# Mutational analysis of an antibody Fv designed against the response regulator PleD

The target was this sequence from the response regulator PleD of Planctomycetia: MSDSTLPEGTHRILIADDNVANRELLEAYLAEIDCEIETSVDGQDTLDKIASFEPDVVLLDVMMPKLSGFEVCKQIKDNPDTSHVMVFVDVSNAFAMP

The starting Fv comprised these variable domains: VH: EVQLVESGAEVKKPGSSVKVSCKASGGSFSLHLYSWVRQAPGQGLEWMGGIFPLIGQANYAQKFQGRVTITADRSTSTVYMELSGLRSEDTAVYYCARNNLTRSLNGITLWGRGTLVTVSS VL: QSVLTQPPSASGTPGQRVTISCSGSSSNIGRRHVYWYQQLPGTAPKLLIYRNNKRPSGVPDRFSGSKSGTSASLAISGLRSEDEADYYCATQLDNPTASVFGGGTKLTVL

Predicted starting complex, target first:
């Protein structure tokens, strides 16, 4: 047992959402966690940031300009260079609940 | 030291429900994925479902869709699994398991001790 | 049937090398990292190999993993009686909360 026997890494999290309030909410949830955060505001910006920021996790909204979250997720997973990235889609609906 | 501690063993009647808890100590609860994996006596490991507590997003194996609910409580660092409509074939050890969300760790890396749920007719 | 196929049993004598195979498809092993778990009798599984061929600290180097195409393999060299256990391969799927396990291999040390 078990995570102490494994390499440590900084969590690198990309928040992909075109809504400022949603991005700020997620940033607030992450504020007390030791992680590095980047944001993106549309589907193409998200793909660009995957290359430049190299996230471990993408929190991806469905409704974004240029490319939808589903289209972005598909491109990430179909590209062998990025298929390792963990992608969670429809995140804004998860935080809309009370 | 990080540990996953499941609630104690239970004996249940057919048709009832069971809710098992898993308390995570240490670490960043919200930045891990949690899974429930069961193992019937003499059988292999069977993934039931998982949850990402940061966003509350859960997913379930098709076999259990409609019978299993997985939830997380960020304030207590606890994950729950509720299985309804219990049958004798649901007798198994139920494991809580966790993976870390870094690019170098993309699978389950930590297992709880498991809890036995016995469904007796 | 398991999505990942393992032989149900394997055996060897102390000092020998044994291998345990894990066969999958392009949708799992072909595009995802393989993990191996050891389950000693009466205990919870524990991580043996991560990311195809990496060992956690504390796992002896006589355990090794490899992956080629849609198949993976666990090798145990210098077999010891304490290696008698069940061994499972696993991958995550595209949904990162979802895991798939092989059917398990019972290793007997003769």
């Amino acid at each position: 047992m078990s995570d102490s026997t494994l390499p440590e890494g900084t969590h690198r999290i990309l928040i992909a959402d075109d809504n400022v309030a949603n991005r700020e909410l997620l940033e607030a949830y992450l504020a007390e966690i030791d992680c590095e955060i980047e944001t993106s505001v549309d589907g193409q910006d998200t793909l660009d940031k995957i290359a430049s920021f190299e996230p471990d996790v993408v929190l991806l909204d469905v409704m974004m300009p240029k490319l939808s979250g589903f289209e972005v997720c598909k491109q990430i997973k179909d590209n062998p260079d990025t298929s390792h990235v963990m992608v969670f889609v429809d995140v804004s609906n998860a935080f809309a609940m009370p | 030291e990080v540990q996953l501690v499941e609630s104690g063993a239970e004996v249940k009647k057919p048709g009832s429900s069971v809710k098992v808890s898993c308390k995570a100590s240490g670490g960043s609860f919200s930045l891990h994925l949690y899974s429930w994996v069961r193992q019937a006596p003499g059988q292999g490991l069977e993934w039931m479902g998982g949850i990402f507590p940061l966003i509350g997003q859960a997913n379930y194996a098709q076999k259990f869709q409609g019978r299993v609910t997985i939830t997380a409580d960020r304030s207590t660092s606890t994950v729950y699994m509720e299985l309804s409509g219990l049958r004798s074939e649901d007798t198994a050890v139920y494991y809580c398991a966790r993976n870390n969300l870094t690019r170098s760790l993309n699978g389950i890396t930590l297992w709880g001790r498991g809890t036995l749920v016995t469904v007796s007719s | 049937q398991s999505v990942l196929t393992q032989p149900p049993s394997a055996s060897g004598t102390p000092g020998q090398r044994v291998t345990i195979s894990c066969s999958g498809s392009s949708s799992n092993i072909g595009r995802r990292h393989v993990y191996w778990y050891q389950q000693l009798p009466g205990t919870a599984p524990k991580l043996l190999i991560y990311r195809n061929n990496k060992r956690p600290s504390g796992v002896p180097d006589r355990f090794s993993g490899s992956k080629s195409g849609t198949s993976a393999s666990l090798a145990i060299s210098g077999l010891r009686s304490e290696d008698e256990a069940d061994y499972y391969c696993a991958t995550q799927l595209d949904n990162p909360t979802a895991s798939v396990f092989g059917g398990g291999t019972k290793l007997t040390v003769l």

Binder residues are marked HC (heavy chain) or LC (light chain), target residues carry no prefix, and numbering is sequential along each chain. All structures and binding outcomes reported here came from computation, and none was measured.

The site had a hydrophobic face, including L30, V57, M86, F88, V91 and F95, which met the HC loops and LC P96. HC CDR3 also reached a polar patch around H11 and D56. Near the target's N-terminus, L6 rested against both chains.

(1) The HC T102K substitution enhanced predicted affinity for the target. In CDR3, threonine had packed only against H11. Lysine retained that contact, extended to G9, hydrogen-bonded to the T10 backbone and formed a salt bridge with D56. A long cation beside this carboxylate apparently outweighed the loss of the hydrogen bond from HC T109 to D3. This design became the current lead.

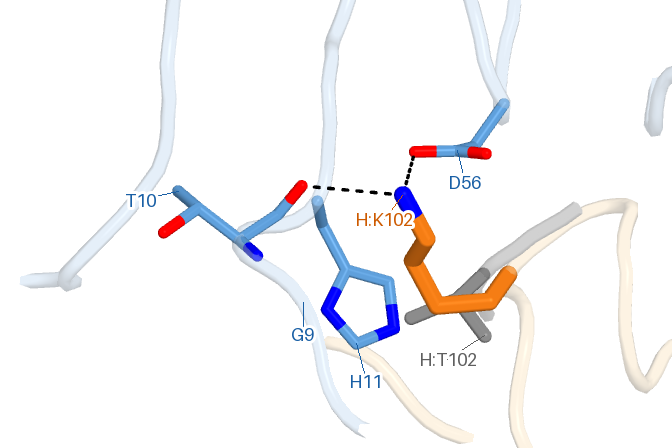
HC T102K is shown with G9, T10, H11 and D56, with the old side chain gray, the new one orange and target residues blue. In every panel, a dashed line is a polar contact in that particular model; the text counts only contacts that most of the models share.

(2) For HC S30M/F52L/L54I/R98M, the finding was that modelled binding deteriorated sharply. In CDR2, HC L52 still met F88, and HC I54 added L26 and L59 to its neighbours. However, neutral HC M98 gave up the salt bridge to D3, and HC K102 lost its bonds to T10 and D56. Extra hydrophobic packing may not have repaid these polar losses, although no single mutation could be blamed.

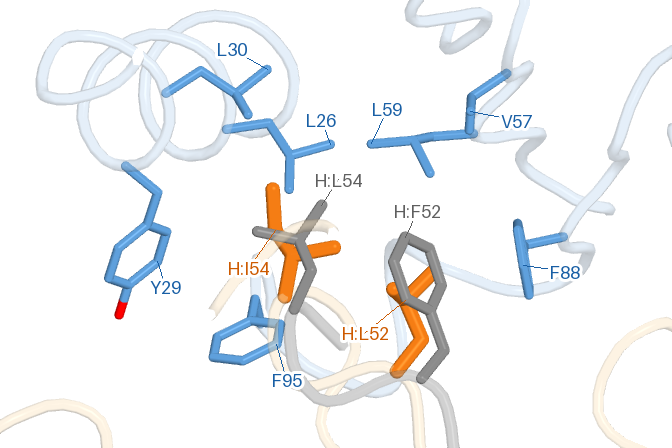
HC L54I/F52L is shown with target residues L26, Y29, L30, V57, L59, F88 and F95.

(3) The HC K102S and LC H33D variant showed reduced binding in the prediction. Serine, presumably too short, lost lysine's bonds to T10 and D56. In LC CDR1, aspartate abandoned histidine's packing against H84, whose backbone also lost its hydrogen bond from HC N106. Either mutation could have contributed, and neither was kept.

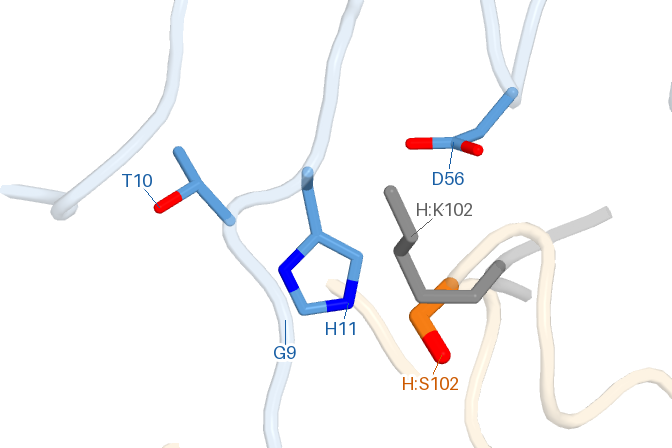
HC K102S is drawn beside target residues G9, T10, H11 and D56.

(4) Carrying HC G56N, the binder was expected to attach about as firmly as the current lead. Neither glycine nor asparagine at this CDR2 position engaged the target consistently, so the added amide seemed to lack a partner. Glycine was retained.

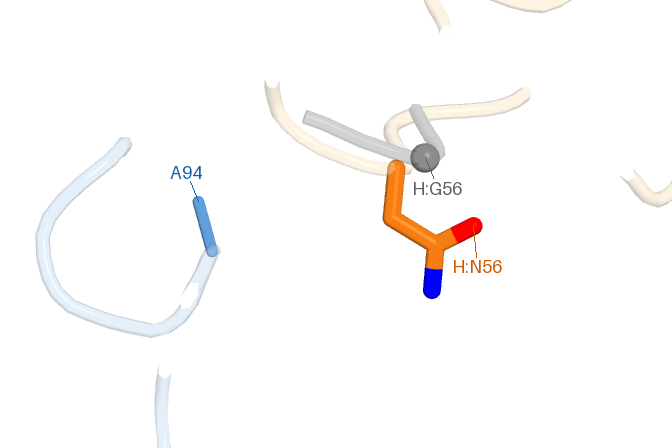
HC G56N is shown with target residue A94.

(5) With HC L31Y/L101I and LC R31E/Y50A, computed affinity fell steeply. In the current lead, HC L31 lay against H11 and I33, HC L101 against V57 and M86, and LC Y50 against L6 and P7, while LC R31 bonded to the K77 backbone. The mutations altered size, shape or charge across all these patches. The variant could not be placed reliably on the target, leaving the cause unresolved.

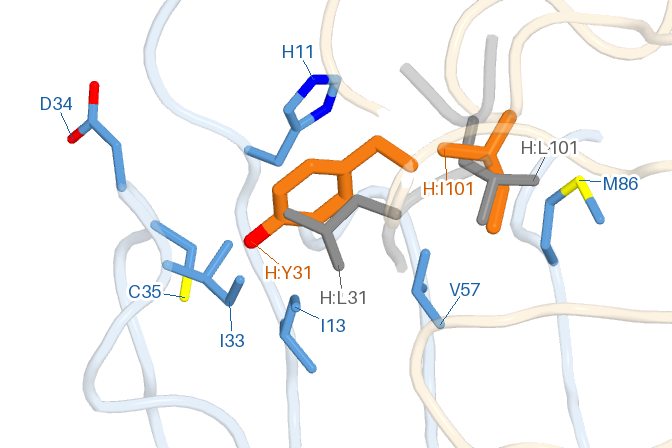
HC L31Y/L101I is shown with target residues including H11, I33, V57 and M86.

(6) The HC L33T and LC S57R form was predicted to grip the target about as tightly as the current lead. The smaller threonine in HC CDR1 surrendered packing against M86 and F88, whereas arginine in LC CDR2 kept the T5 contacts and added a hydrogen bond to the S4 backbone. The effects may have cancelled, and the pair was not adopted.

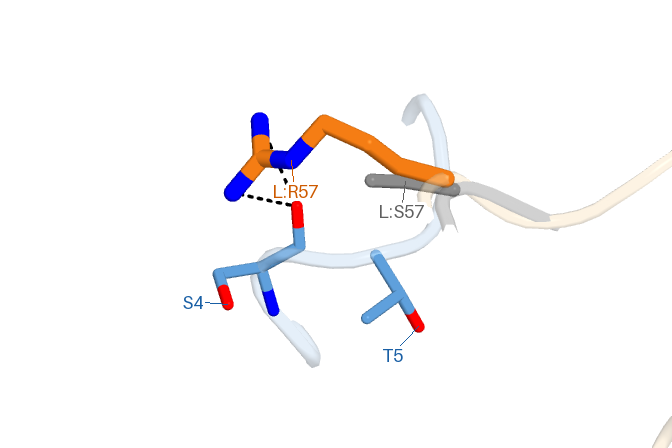
LC S57R is drawn beside target residues S4 and T5.

(7) The HC N106S/L110Y and LC P56G/P96I substitutions reduced predicted affinity. HC S106 lost asparagine's contacts with the H84 backbone and M86, LC G56 lost proline's packing against T5 and L6, and LC I96 retained M86 but not F88. HC Y110 only grazed E8. Sparser contact in several loops plausibly explained the decline.

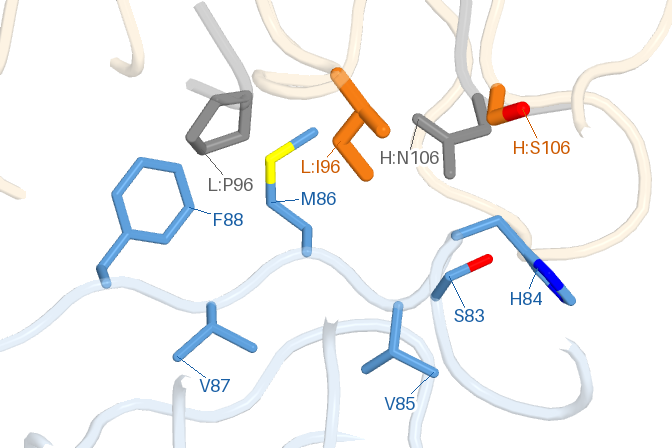
LC P96I and HC N106S are shown with target residues S83 to F88.

(8) The result for HC N100K/K102T and LC R31S/Q92L was that modelled binding worsened. Restoring HC T102 removed the bonds to T10 and D56, and HC K100, which merely brushed P7, did not replace them. LC S31 lost the K77 backbone bond, although LC L92 gained packing against M86. This suggested that a lysine's placement mattered more than its presence in the loop.

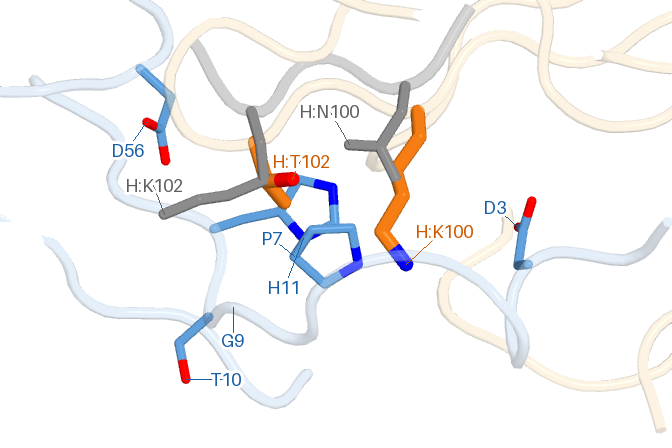
HC K102T/N100K is shown with target residues D3, P7, G9, T10, H11 and D56.

(9) The HC R103Y variant showed greatly reduced predicted binding. This CDR3 arginine had hydrogen-bonded to the D81 backbone and, through its own backbone, to D56. Tyrosine instead packed against L6, the binder shifted, and HC L33, L54 and N106 lost contacts with F88, Y29 and H84, respectively. The flexible, cationic arginine probably supported an orientation that the aromatic ring could not.

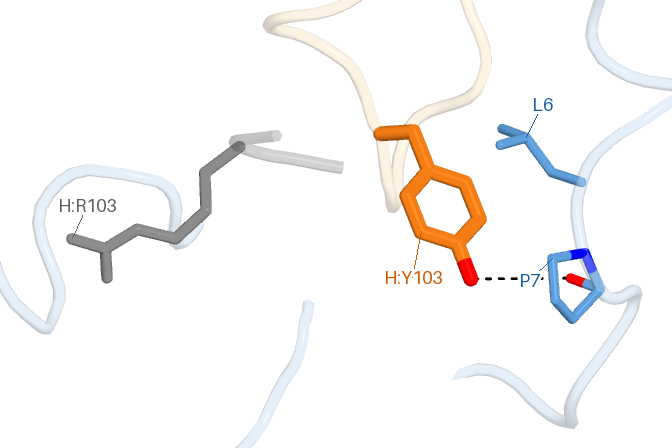
HC R103Y is shown with target residues L6 and P7, with the old binder superimposed on the new pose.

(10) Carrying HC S30H/I55V/N100G and LC T97F, the binder was expected to attach more firmly. Two marginal contacts became substantial: HC H30 in CDR1 hydrogen-bonded to Y29 and packed against I33, and LC F97 in CDR3 laid its ring against hydrophobic M86 and F88. HC V55 preserved packing with F88, V91 and F95, while HC G100 made little contact but may have eased loop rearrangement. The binder moved, and HC H32 gained a hydrogen bond to E8. The individual contributions were inseparable, and all four mutations entered the current lead.

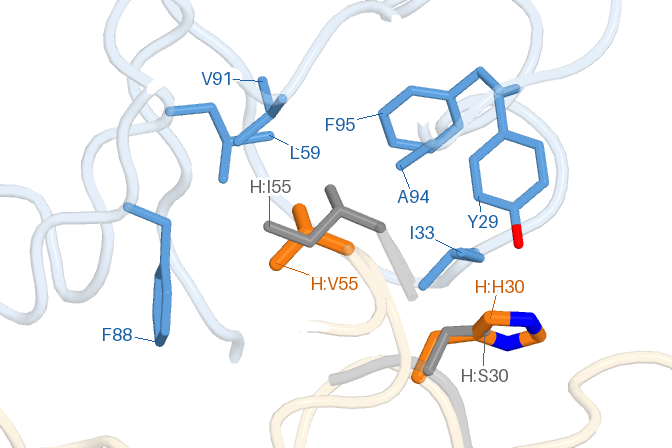
HC I55V/S30H is shown with target residues including Y29, I33, F88, V91 and F95.

(11) With HC F52I alone, computed affinity dropped severely. Phenylalanine had packed against V57 and F88, and no dependable arrangement of the complex emerged with isoleucine. Since leucine here had also accompanied a large decline in design 2, the position appeared to need an aromatic ring rather than hydrophobicity alone.

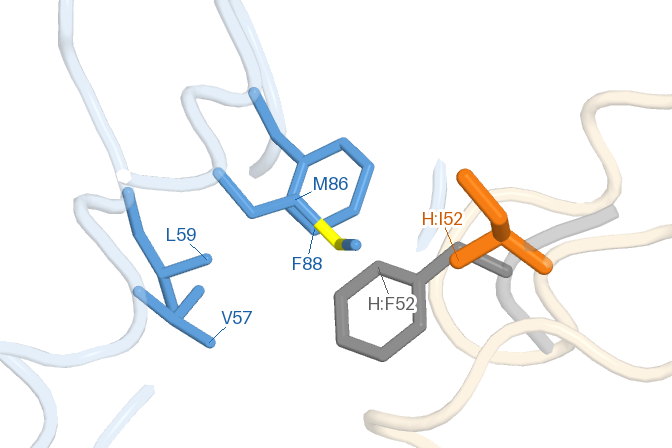
HC F52I is drawn with target residues V57, L59, M86 and F88.

(12) The HC R98N/S104T and LC S57T/F97Y form gripped about as tightly as the current lead in the model. HC N98 lost the D3 salt bridge, HC T104 made no lasting contact, LC T57 packed against T5, and LC Y97 kept F88 but not M86. As the binder shifted, HC Q57 reached the D90 backbone and A94, perhaps compensating. The D3 salt bridge thus seemed dispensable in this setting, but the mutations were not carried forward.

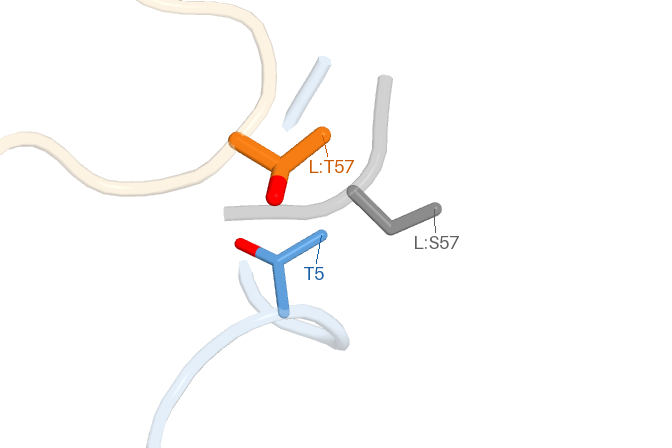
LC S57T is drawn beside target residue T5.

(13) The HC L54M/R98K and LC Y50W/P56Y substitutions lowered predicted affinity. HC M54 kept L30 but lost leucine's contacts with Y29 and F95, and HC K98 did not hold D3 despite its charge. The larger LC aromatics reached no new residues, while HC H32 and K102 lost contacts with E8. Reduced CDR2 packing and release of E8 were plausible, though unisolated, causes.

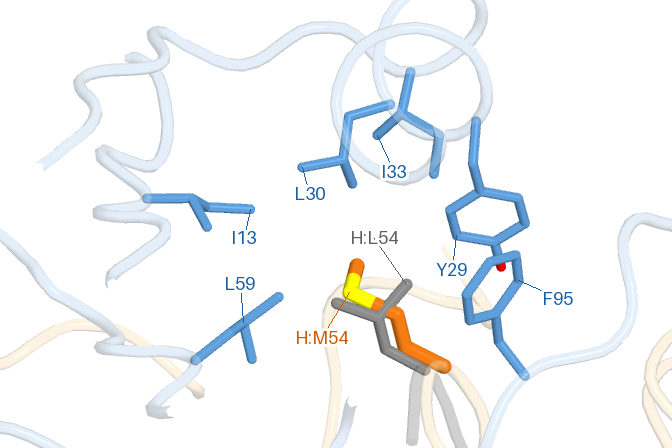
HC L54M is shown with target residues including Y29, L30 and F95.

(14) For HC K102D and LC S57R, the conclusion was that modelled binding deteriorated. Aspartate lost lysine's contacts and placed a negative charge near D56, whereas LC R57 gained packing and a backbone hydrogen bond with T5. Charge reversal was the likelier cause, because every design that replaced HC K102 fared worse and LC S57R had been tolerated in design 6.

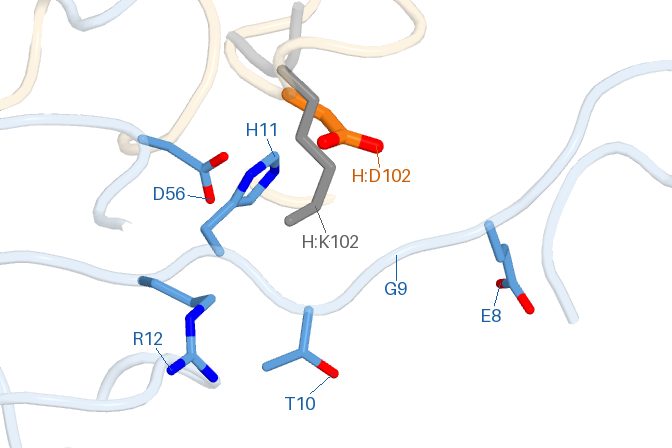
HC K102D is shown with target residues E8 to R12 and D56.

(15) The HC L101I and LC D94N variant showed improved predicted binding. In HC CDR3, isoleucine kept H11 and exchanged V57 for M86. In LC CDR3, asparagine retained packing against H84 and added both M86 and a hydrogen bond to the H84 backbone, perhaps because an amide can donate where a carboxylate cannot. HC R98 also gained a salt bridge with E8. Neither mutation was tested alone, and both joined the current lead.

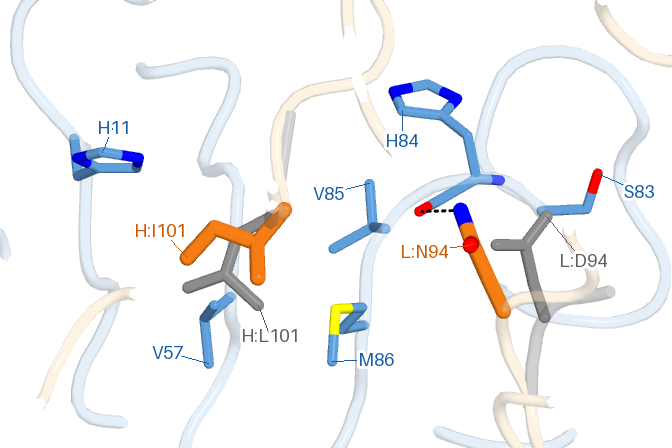
HC L101I and LC D94N are shown with target residues H11, V57 and S83 to M86.

Design 15 was the best overall, with predicted binding far better than that of the starting Fv. It carried HC S30H/I55V/N100G/L101I/T102K and LC D94N/T97F, and its interface was modelled with confidence.

Its sequences were: VH: EVQLVESGAEVKKPGSSVKVSCKASGGSFHLHLYSWVRQAPGQGLEWMGGIFPLVGQANYAQKFQGRVTITADRSTSTVYMELSGLRSEDTAVYYCARNGIKRSLNGITLWGRGTLVTVSS VL: QSVLTQPPSASGTPGQRVTISCSGSSSNIGRRHVYWYQQLPGTAPKLLIYRNNKRPSGVPDRFSGSKSGTSASLAISGLRSEDEADYYCATQLNNPFASVFGGGTKLTVL

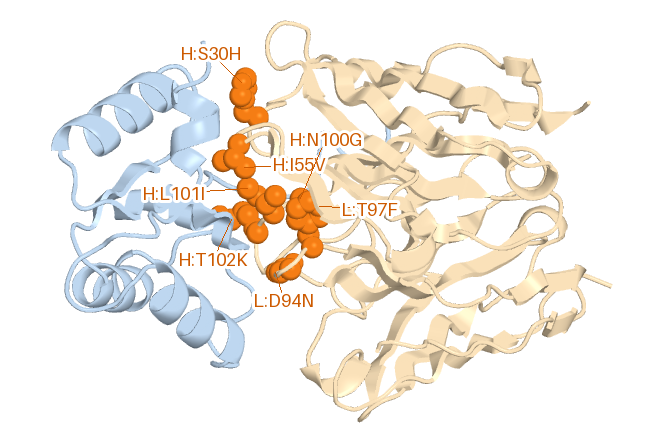
The final complex is shown with the target pale blue, the binder pale orange and the side chains that differ from the start as orange spheres.

Taken together, the predictions favored a binder that covered the hydrophobic face while anchoring HC CDR3 at the polar patch. Single mutations gave the clearest evidence, supporting a long cationic lysine at HC 102 beside D56, arginine over tyrosine at HC 103, and an aromatic ring at HC 52 against V57 and F88.

Grouped mutations gave more tentative support to branched aliphatic residues at HC 54, 55 and 101, facing L30, F95 and M86, respectively. They likewise favored histidine at HC 30 against I33, an aromatic residue at LC 97 against F88, and a neutral amide at LC 94 by the H84 backbone. In the final model, HC L105 and LC L47, Y50 and P56 still surrounded L6. The predictions disfavored short or acidic residues at HC 102, aliphatic replacements for HC F52, and combinations that trimmed contacts in several loops at once.